# Mutating a minibinder against shikimate kinase

The binder covers a mostly helical surface of a Bacteroidota shikimate kinase, where nonpolar side chains lie among lysines and acidic residues.

Target sequence: MNLILIGYMGSGKSTLGKKLAKTLNHSFIDLDDYIEEKEQLSISELFKVRGEIYFRKKEHEYLKEILEEQSDVVLALGGGTPCYANNMELIAADKSSTSIYFKAGINELVGRLKHERAKRPLLSRFNSDEELIEFIGKHLFERAAYYNQADIVLSVDKKSQFEILDELMTQLV

Starting binder, 72 residues: QNEILEFLEVLEQMFESGNFKGGLDFFDKHFDQFAREFFEQGPSEESKKAMDEFFEFFKEIYKKAEEQEEQQ

Co-folded model of the target and the binder:
């Protein structure tokens, strides 16, 4: 069984995913890292050199490749992955996969991300918390409908990593 | 439906009563419903303008909530 992790930046899906993979004795794959390794360019460089259409096409192809060729993997998607190229439909059609949305509320996301804005290219241009919450709010508005298509929607707000993983393990068949 | 108007009325009442943290929590709780109301109606200049006006209001709620928290 493959577990497909979905969430906005700052939801903790990579950290939770590594712990989940260790608990289940599964391998862990970050899709963005997988793409960078295959293309020998960073995501940023791919957008610049090859363009967004190329990136989203390769993202779809590599996602499909992993779903077809891997077993017992915890796969963390990029924040945008669910929103493009019918990738949520691809995931839903794969009977060996279960998708999980680690849902962090807007207040939780802003609280986490306002201290990290200098490290994140999408956020580094914002100088006030108000500008940041507007961007995050609008950006998540565009994405929420895709994220909520996951098989499991699990709130991470005000929970420890242990509580989140325990709750998830209870919902897995 | 008119769900966005009902949500805005609740937010406005919380703002007028000084319950800014409650306003943030209400928005967070109903986030998916707000998103659906703004985007499932289809793109238009009117809906984009309404979303921009909403976020101008929400930024004030956020700012007031932070000011209130700093005084604690």
């Amino acid at each position: 069984m493959n577990l497909i992790l979905i969430g906005y930046m700052g939801s903790g899906k990579s950290t939770l995913g590594k712990k989940l993979a260790k608990t289940l004795n599964h391998s862990f794959i970050d899709l963005d890292d997988y793409i960078e390794e295959k293309e020998q360019l960073s995501i940023s460089e791919l957008f610049k050199v090859r363009g967004e259409i190329y990136f989203r096409k390769k993202e779809h192809e590599y996602l499909k490749e992993i779903l077809e060729e891997q077993s017992d993997v915890v796969l963390a998607l990029g924040g945008g992955t669910p929103c493009y190229a019918n990738n949520m439909e691809l995931i839903a059609a794969d009977k060996s996969s279960t998708s999980i949305y680690f849902k962090a509320g807007i207040n939780e996301l802003v609280g986490r991300l306002k201290h990290e804005r200098a490290k994140r290219p999408l956020l580094s241009r914002f100088n006030s918390d108000e500008e940041l919450i507007e961007f995050i709010g609008k950006h998540l508005f565009e994405r929420a409908a895709y994220y909520n298509q996951a098989d499991i929607v699990l709130s991470v707000d005000k929970k420890s990593q242990f509580e989140i993983l325990d709750e998830l393990m209870t919902q897995l068949v | 439906q008119n769900e966005i108007l009902e949500f805005l009325e609740v937010l406005e009442q919380m703002f007028e009563s000084g319950n800014f943290k409650g306003g943030l929590d209400f928005f967070d709780k109903h986030f998916d419903q707000f998103a659906r109301e703004f985007f499932e109606q289809g793109p238009s200049e009117e809906s984009k303008k309404a979303m921009d006006e909403f976020f101008e209001f929400f930024k004030e709620i956020y700012k007031k909530a932070e000011e209130q928290e700093e005084q604690q």

The binder's second and third helices form the interface. All structures and outcomes here are computed, with effects inferred from predicted complexes rather than measured. Each variant is built on the best design so far, called the current lead, and compared with it. Mutations are always in the binder.

## F38L/F55Y

F38 in helix 2 and F55 in helix 3 both rest against target F141, and F55 also meets target G137 and K138. What happens with leucine at 38 and tyrosine at 55?

Predicted affinity decreases sharply, and no reliable binding arrangement emerges. Leucine may cover F141 less well, or the tyrosine hydroxyl may not fit, but the two effects cannot be separated.

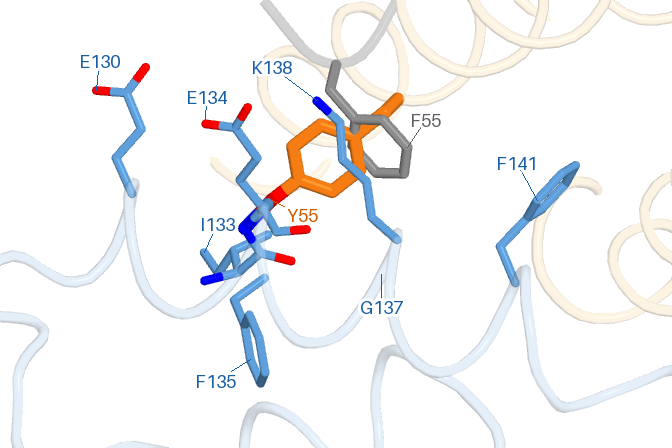
F55Y near target G137, K138 and F141, with the old side chain gray, the new one orange and target residues blue. Here and below, any dashes link polar atoms that lie close in one sampled model; the description keeps to bonds found in a majority of the models.

## D32Y

D32 in helix 2 forms a salt bridge with target K103 and a hydrogen bond with target N148. Can tyrosine take its place?

The predicted effect is negative, and the binder's placement becomes uncertain. A bulky, neutral ring cannot reproduce the salt bridge, which probably explains the loss.

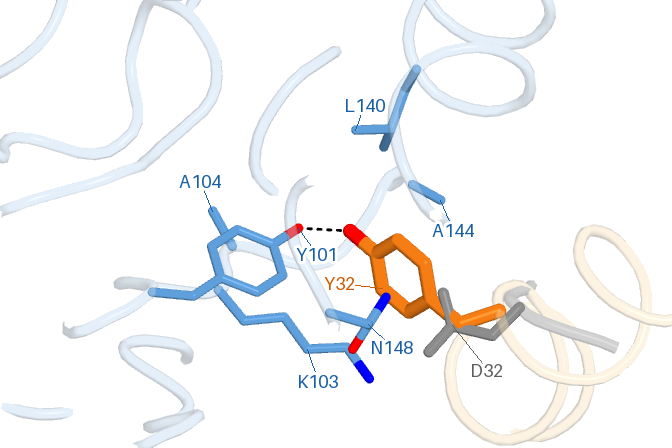
D32Y with target K103, A144 and N148.

## D28N/K63R

D28 in helix 2 touches target G105, I106 and N107, hydrogen-bonds to the I106 backbone and lies near the like-charged target D157. K63 in helix 3 has no consistent contact. What do asparagine and arginine do here?

Predicted affinity is essentially unchanged, so the starting design remains the current lead. N28 keeps the hydrogen bond and removes the charge repulsion but loses touch with N107, while R63 pairs with target E130. These changes may be minor or may offset each other.

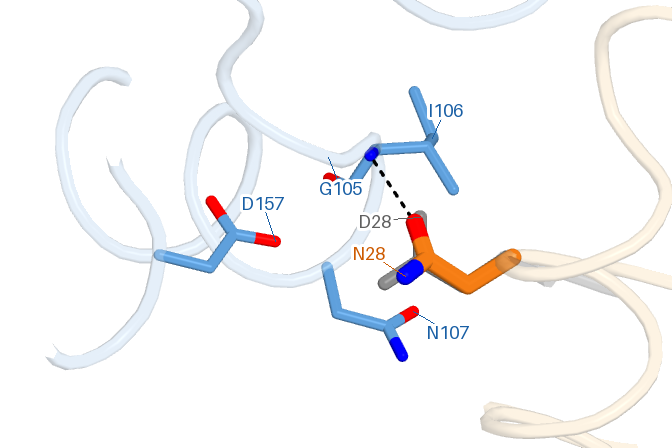
D28N beside target G105, I106, N107 and D157.

## F27H/A35G

In helix 2, F27 leans on target I106 and A35 on target F141. How does the binder fare with histidine and glycine, respectively?

The predicted effect is strongly negative, leaving no dependable model of the complex. Histidine is more polar than phenylalanine, while glycine removes a methyl group and tends to loosen helices. Either could be responsible.

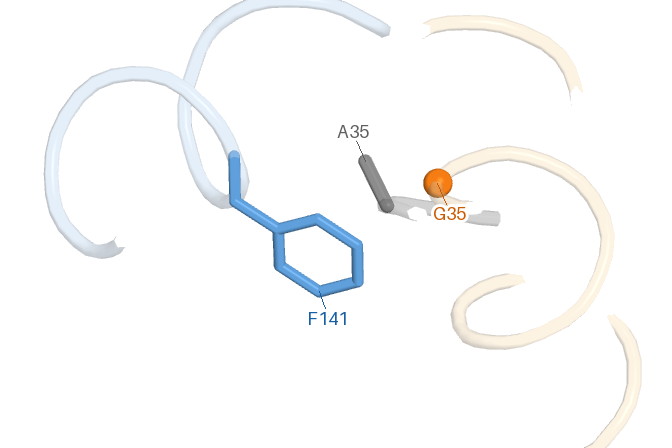
A35G next to target F141.

## Y62E/E66Y

In helix 3, Y62 lies against target V110 and I133, while E66 forms a salt bridge with target K114 close to target D129. What if the ring and the acid trade places?

Predicted affinity decreases greatly, and the binder finds no convincing position. The swap probably mismatches both sites, putting a charge against nonpolar side chains and depriving K114 of its partner.

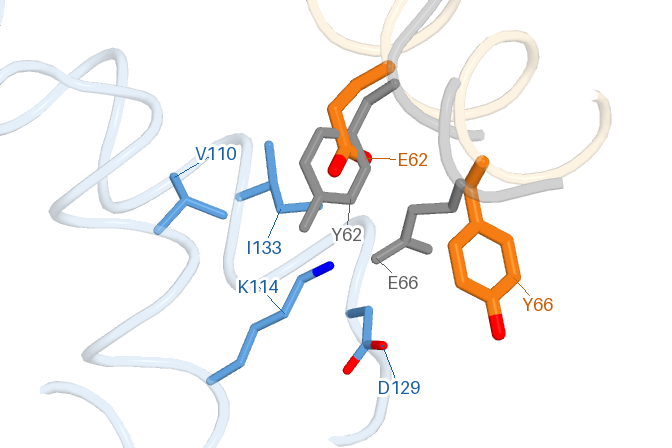
Y62E/E66Y with target V110, K114, D129 and I133.

## F39H

F39 in helix 2 makes no lasting contact with the target at this stage. What does histidine change?

The predicted effect is neutral, and the mutation is not kept. H39 hydrogen-bonds to the backbone of target F141 and touches target E142, while binder F54 also reaches F141. The cost of taking a polar group out of water may cancel these gains.

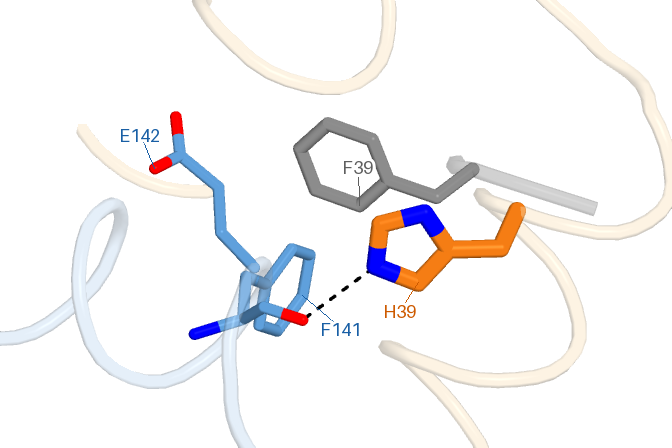
F39H near target F141 and E142.

## F55I/I61L

F55 sits against target G137, K138 and F141, whereas I61, also in helix 3, has no regular target contact. What follows from isoleucine at 55 and leucine at 61?

Predicted affinity increases, and this variant becomes the current lead. I55 contacts target E134, G137 and K138, while L61 stays off the interface. Binder F54 now meets F141, and binder K59 meets target I133. A smaller side chain at 55 may let the helix settle more closely, although leucine's preference for helices could also contribute.

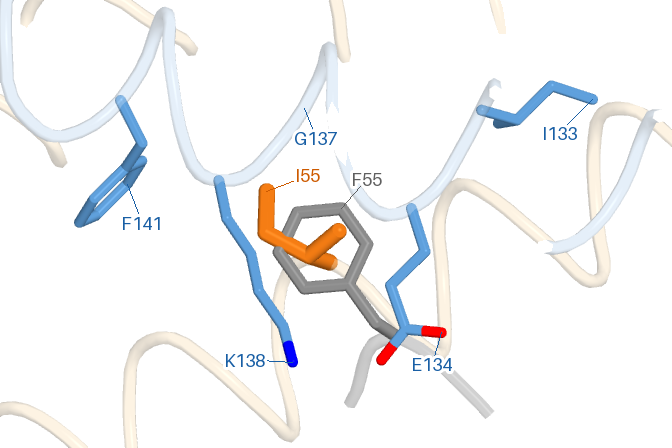
F55I among target E134, G137, K138 and F141.

## F38M/D52S

F38 contacts target F141, and D52 in helix 3 forms a salt bridge with target K138. Can methionine and serine fill these roles?

The predicted effect is negative and large. M38 still reaches F141, but S52 only grazes K138. Binder I55 also loses K138, and binder E66 loses its bridge to target K114. New polar contacts from helix 2 evidently do not compensate. Losing the acid at 52 is a plausible cause, as is losing the ring at 38.

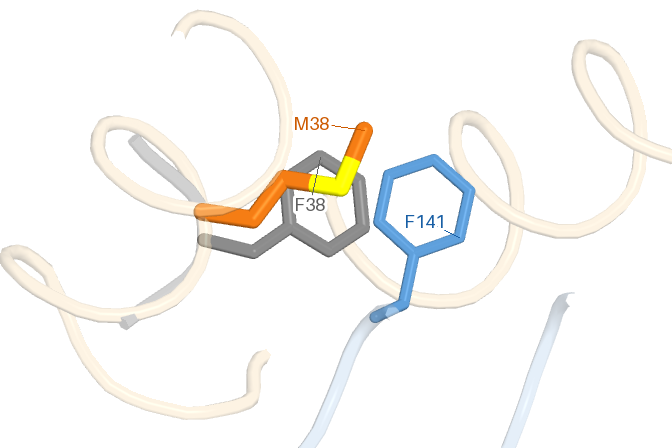
F38M against target F141.

## F58Y

In the current lead, F58 in helix 3 nestles among target I106, V110 and I133. What does adding a hydroxyl do?

Predicted affinity decreases. Y58 gains a hydrogen bond to the backbone of target N107 but gives up V110, and the bridge from binder E66 to target K114 disappears. Accommodating the hydroxyl probably shifts the binder away from a better nonpolar fit.

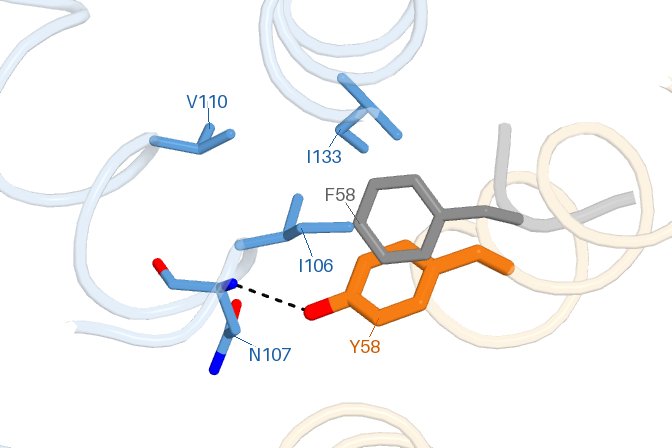
F58Y with target I106, N107, V110 and I133.

## K59A

K59 in helix 3 runs along target E130, I133 and E134, forming a salt bridge with E134. What happens when it is cut back to alanine?

The predicted effect is positive, and K59A joins the current lead. A59 still touches I133 and E134, with no salt bridge. The contacts alone do not explain the gain. Perhaps an exposed ion pair is worth little here, while alanine steadies the helix and fits more easily.

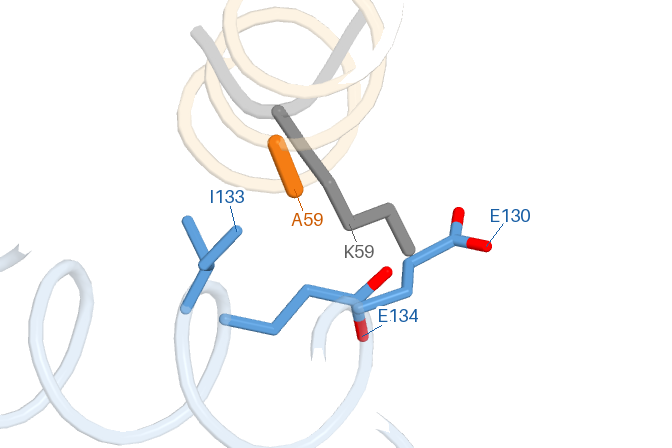
K59A beside target E130, I133 and E134.

## F27A/E66V

F27 now only brushes target I106, while E66 pairs with target K114 near D129. How do alanine at 27 and valine at 66 compare?

A large decrease in predicted affinity follows. Neither new residue holds a contact with the target, and binder D52 lies less closely against target K138. The missing K114 bridge may matter, but so may any support that F27 gives the binder's own fold.

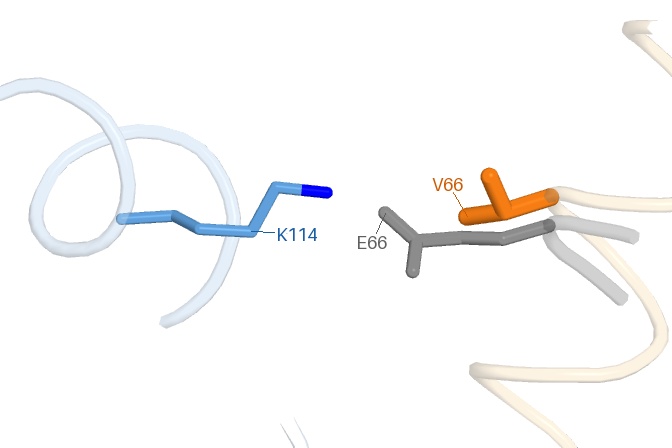
E66V near target K114.

## F38Y/I55Q

F38 touches target F141, and I55 now spans target E134, G137, K138 and F141. What comes of the more polar tyrosine and glutamine?

Predicted affinity decreases steeply. Y38 stays on F141, while Q55 hydrogen-bonds to the G137 backbone and keeps K138 but loses E134 and F141. Polar groups may suit this patch poorly, though neither mutation is tested alone.

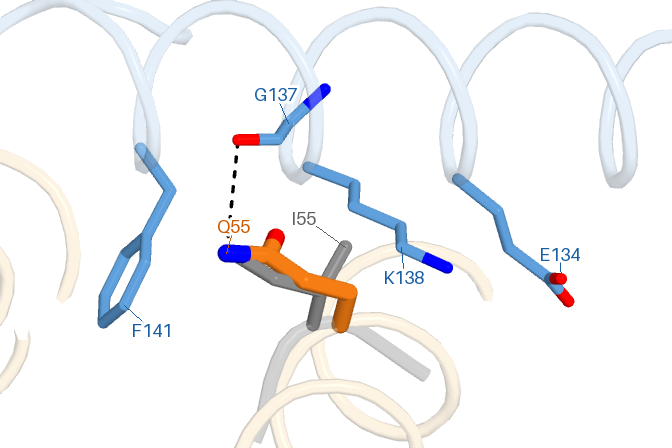
I55Q among target E134, G137, K138 and F141.

## L24V

L24 in helix 2 hydrogen-bonds to target N107 through its backbone. Does its side chain matter, if valine replaces it?

The predicted effect is heavily negative. V24 touches N107 without the hydrogen bond, and binder F58 loses contact with target V110. Valine is shorter and branches next to the backbone, so it may disturb the local helix geometry that supports the bond.

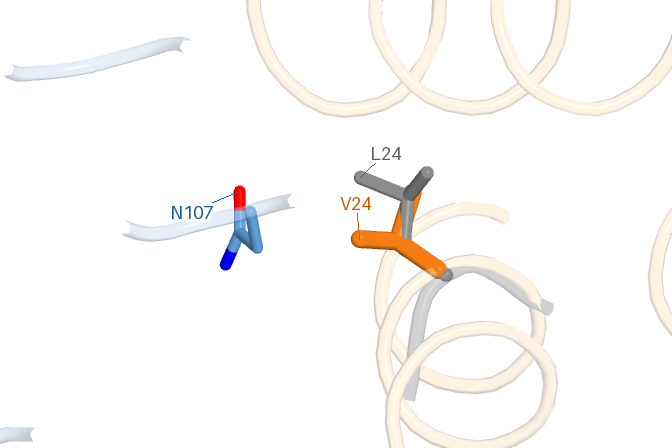
L24V next to target N107.

## A35W

A35 presents a methyl group to target F141. What happens with the much larger tryptophan?

There is a marked decrease in predicted affinity, and the complex can no longer be modelled with confidence. The helix probably sits too close to the target here to admit so large a ring.

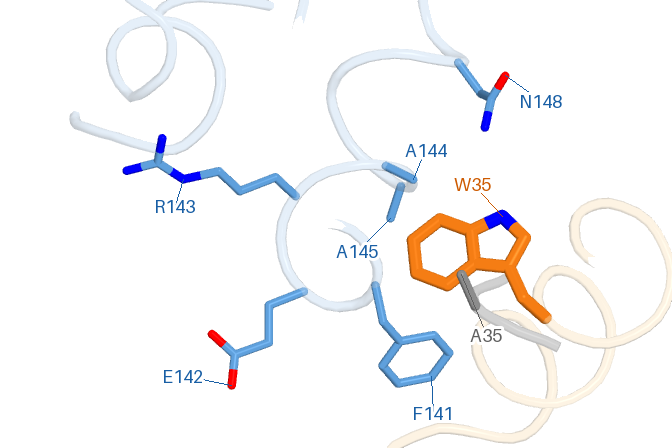
A35W with target F141, E142, A144, A145 and N148.

## F34M/K63L

F34 in helix 2 rests on target F141, and K63 makes only glancing contact with target E130. What do methionine at 34 and leucine at 63 bring?

Predicted affinity increases, and both mutations enter the current lead. M34 preserves the F141 contact, while L63 lies against E130 and target I133. Leucine plausibly extends the nonpolar cover over I133, and flexible methionine may fit F141 better. Their separate contributions are unknown.

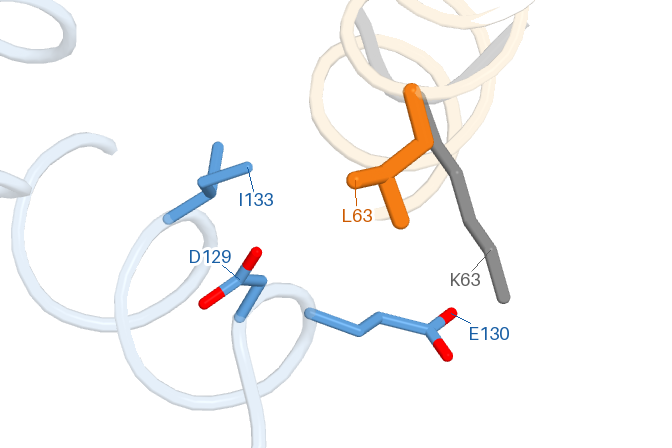
K63L beside target D129, E130 and I133.

## F39H/G42A

F39 now contacts target A145 and Y146, while G42, in the loop after helix 2, makes no persistent contact. What is the effect of histidine at 39 with alanine at 42?

The predicted effect is severely negative, with no trustworthy placement of the binder. Alanine may hinder a turn that needs glycine. However, the earlier neutral result for F39H does not rule out histidine as the cause, because F39 has since gained contacts.

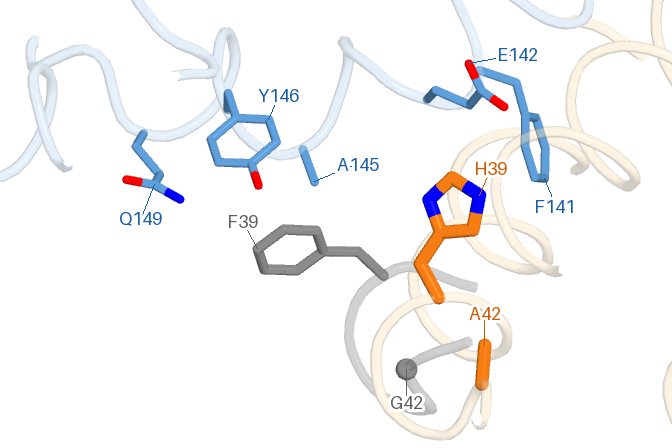
F39H/G42A, laid onto the earlier design's pose, with target F141, E142, A145, Y146 and Q149.

## The resulting design

The best design overall carries F34M/F55I/K59A/I61L/K63L. Its predicted affinity is far higher than that of the starting design, and its interface is modelled with confidence.

Final sequence: QNEILEFLEVLEQMFESGNFKGGLDFFDKHFDQMAREFFEQGPSEESKKAMDEFIEFFAELYLKAEEQEEQQ

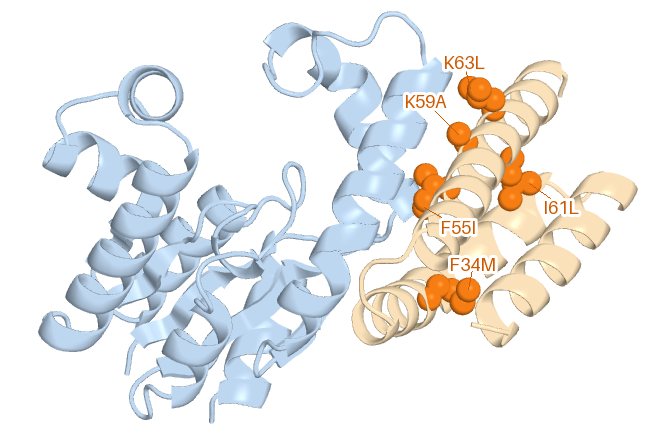
The whole final complex, with the target pale blue, the binder pale orange and side chains that differ from the start as orange spheres.

## What this target wants from a binder

The predictions favor nonpolar cover over two patches. Target F141 is surrounded by binder F31, M34, A35, F38, M51, F54 and I55. Here the favored design keeps position 35 small, 38 aromatic and 55 aliphatic, with F39 reaching target A145 and Y146. Target I106, V110 and I133 are covered by binder F27, F31, F58, A59, Y62 and L63. This patch appears to suit phenylalanine at 58, a small residue at 59 and leucine at 63.

Around these patches, the predictions favor acids facing the target's lysines: D32 with K103, D52 with K138 and E66 with K114. Every variant that replaces one fares worse, although only D32 is changed alone. Leucine at 24 is also preferred to valine, probably because it preserves the backbone hydrogen bond to target N107.

The predictions argue against bulk at 35, a hydroxyl at 58 and, less certainly, polar replacements at 27, 38, 55 and 62 or alanine at 42. They also caution against judging a mutation by its polar bonds alone: new hydrogen bonds at 39, 55 and 58 accompany no predicted gain, whereas giving up the salt bridge at 59 increases predicted affinity.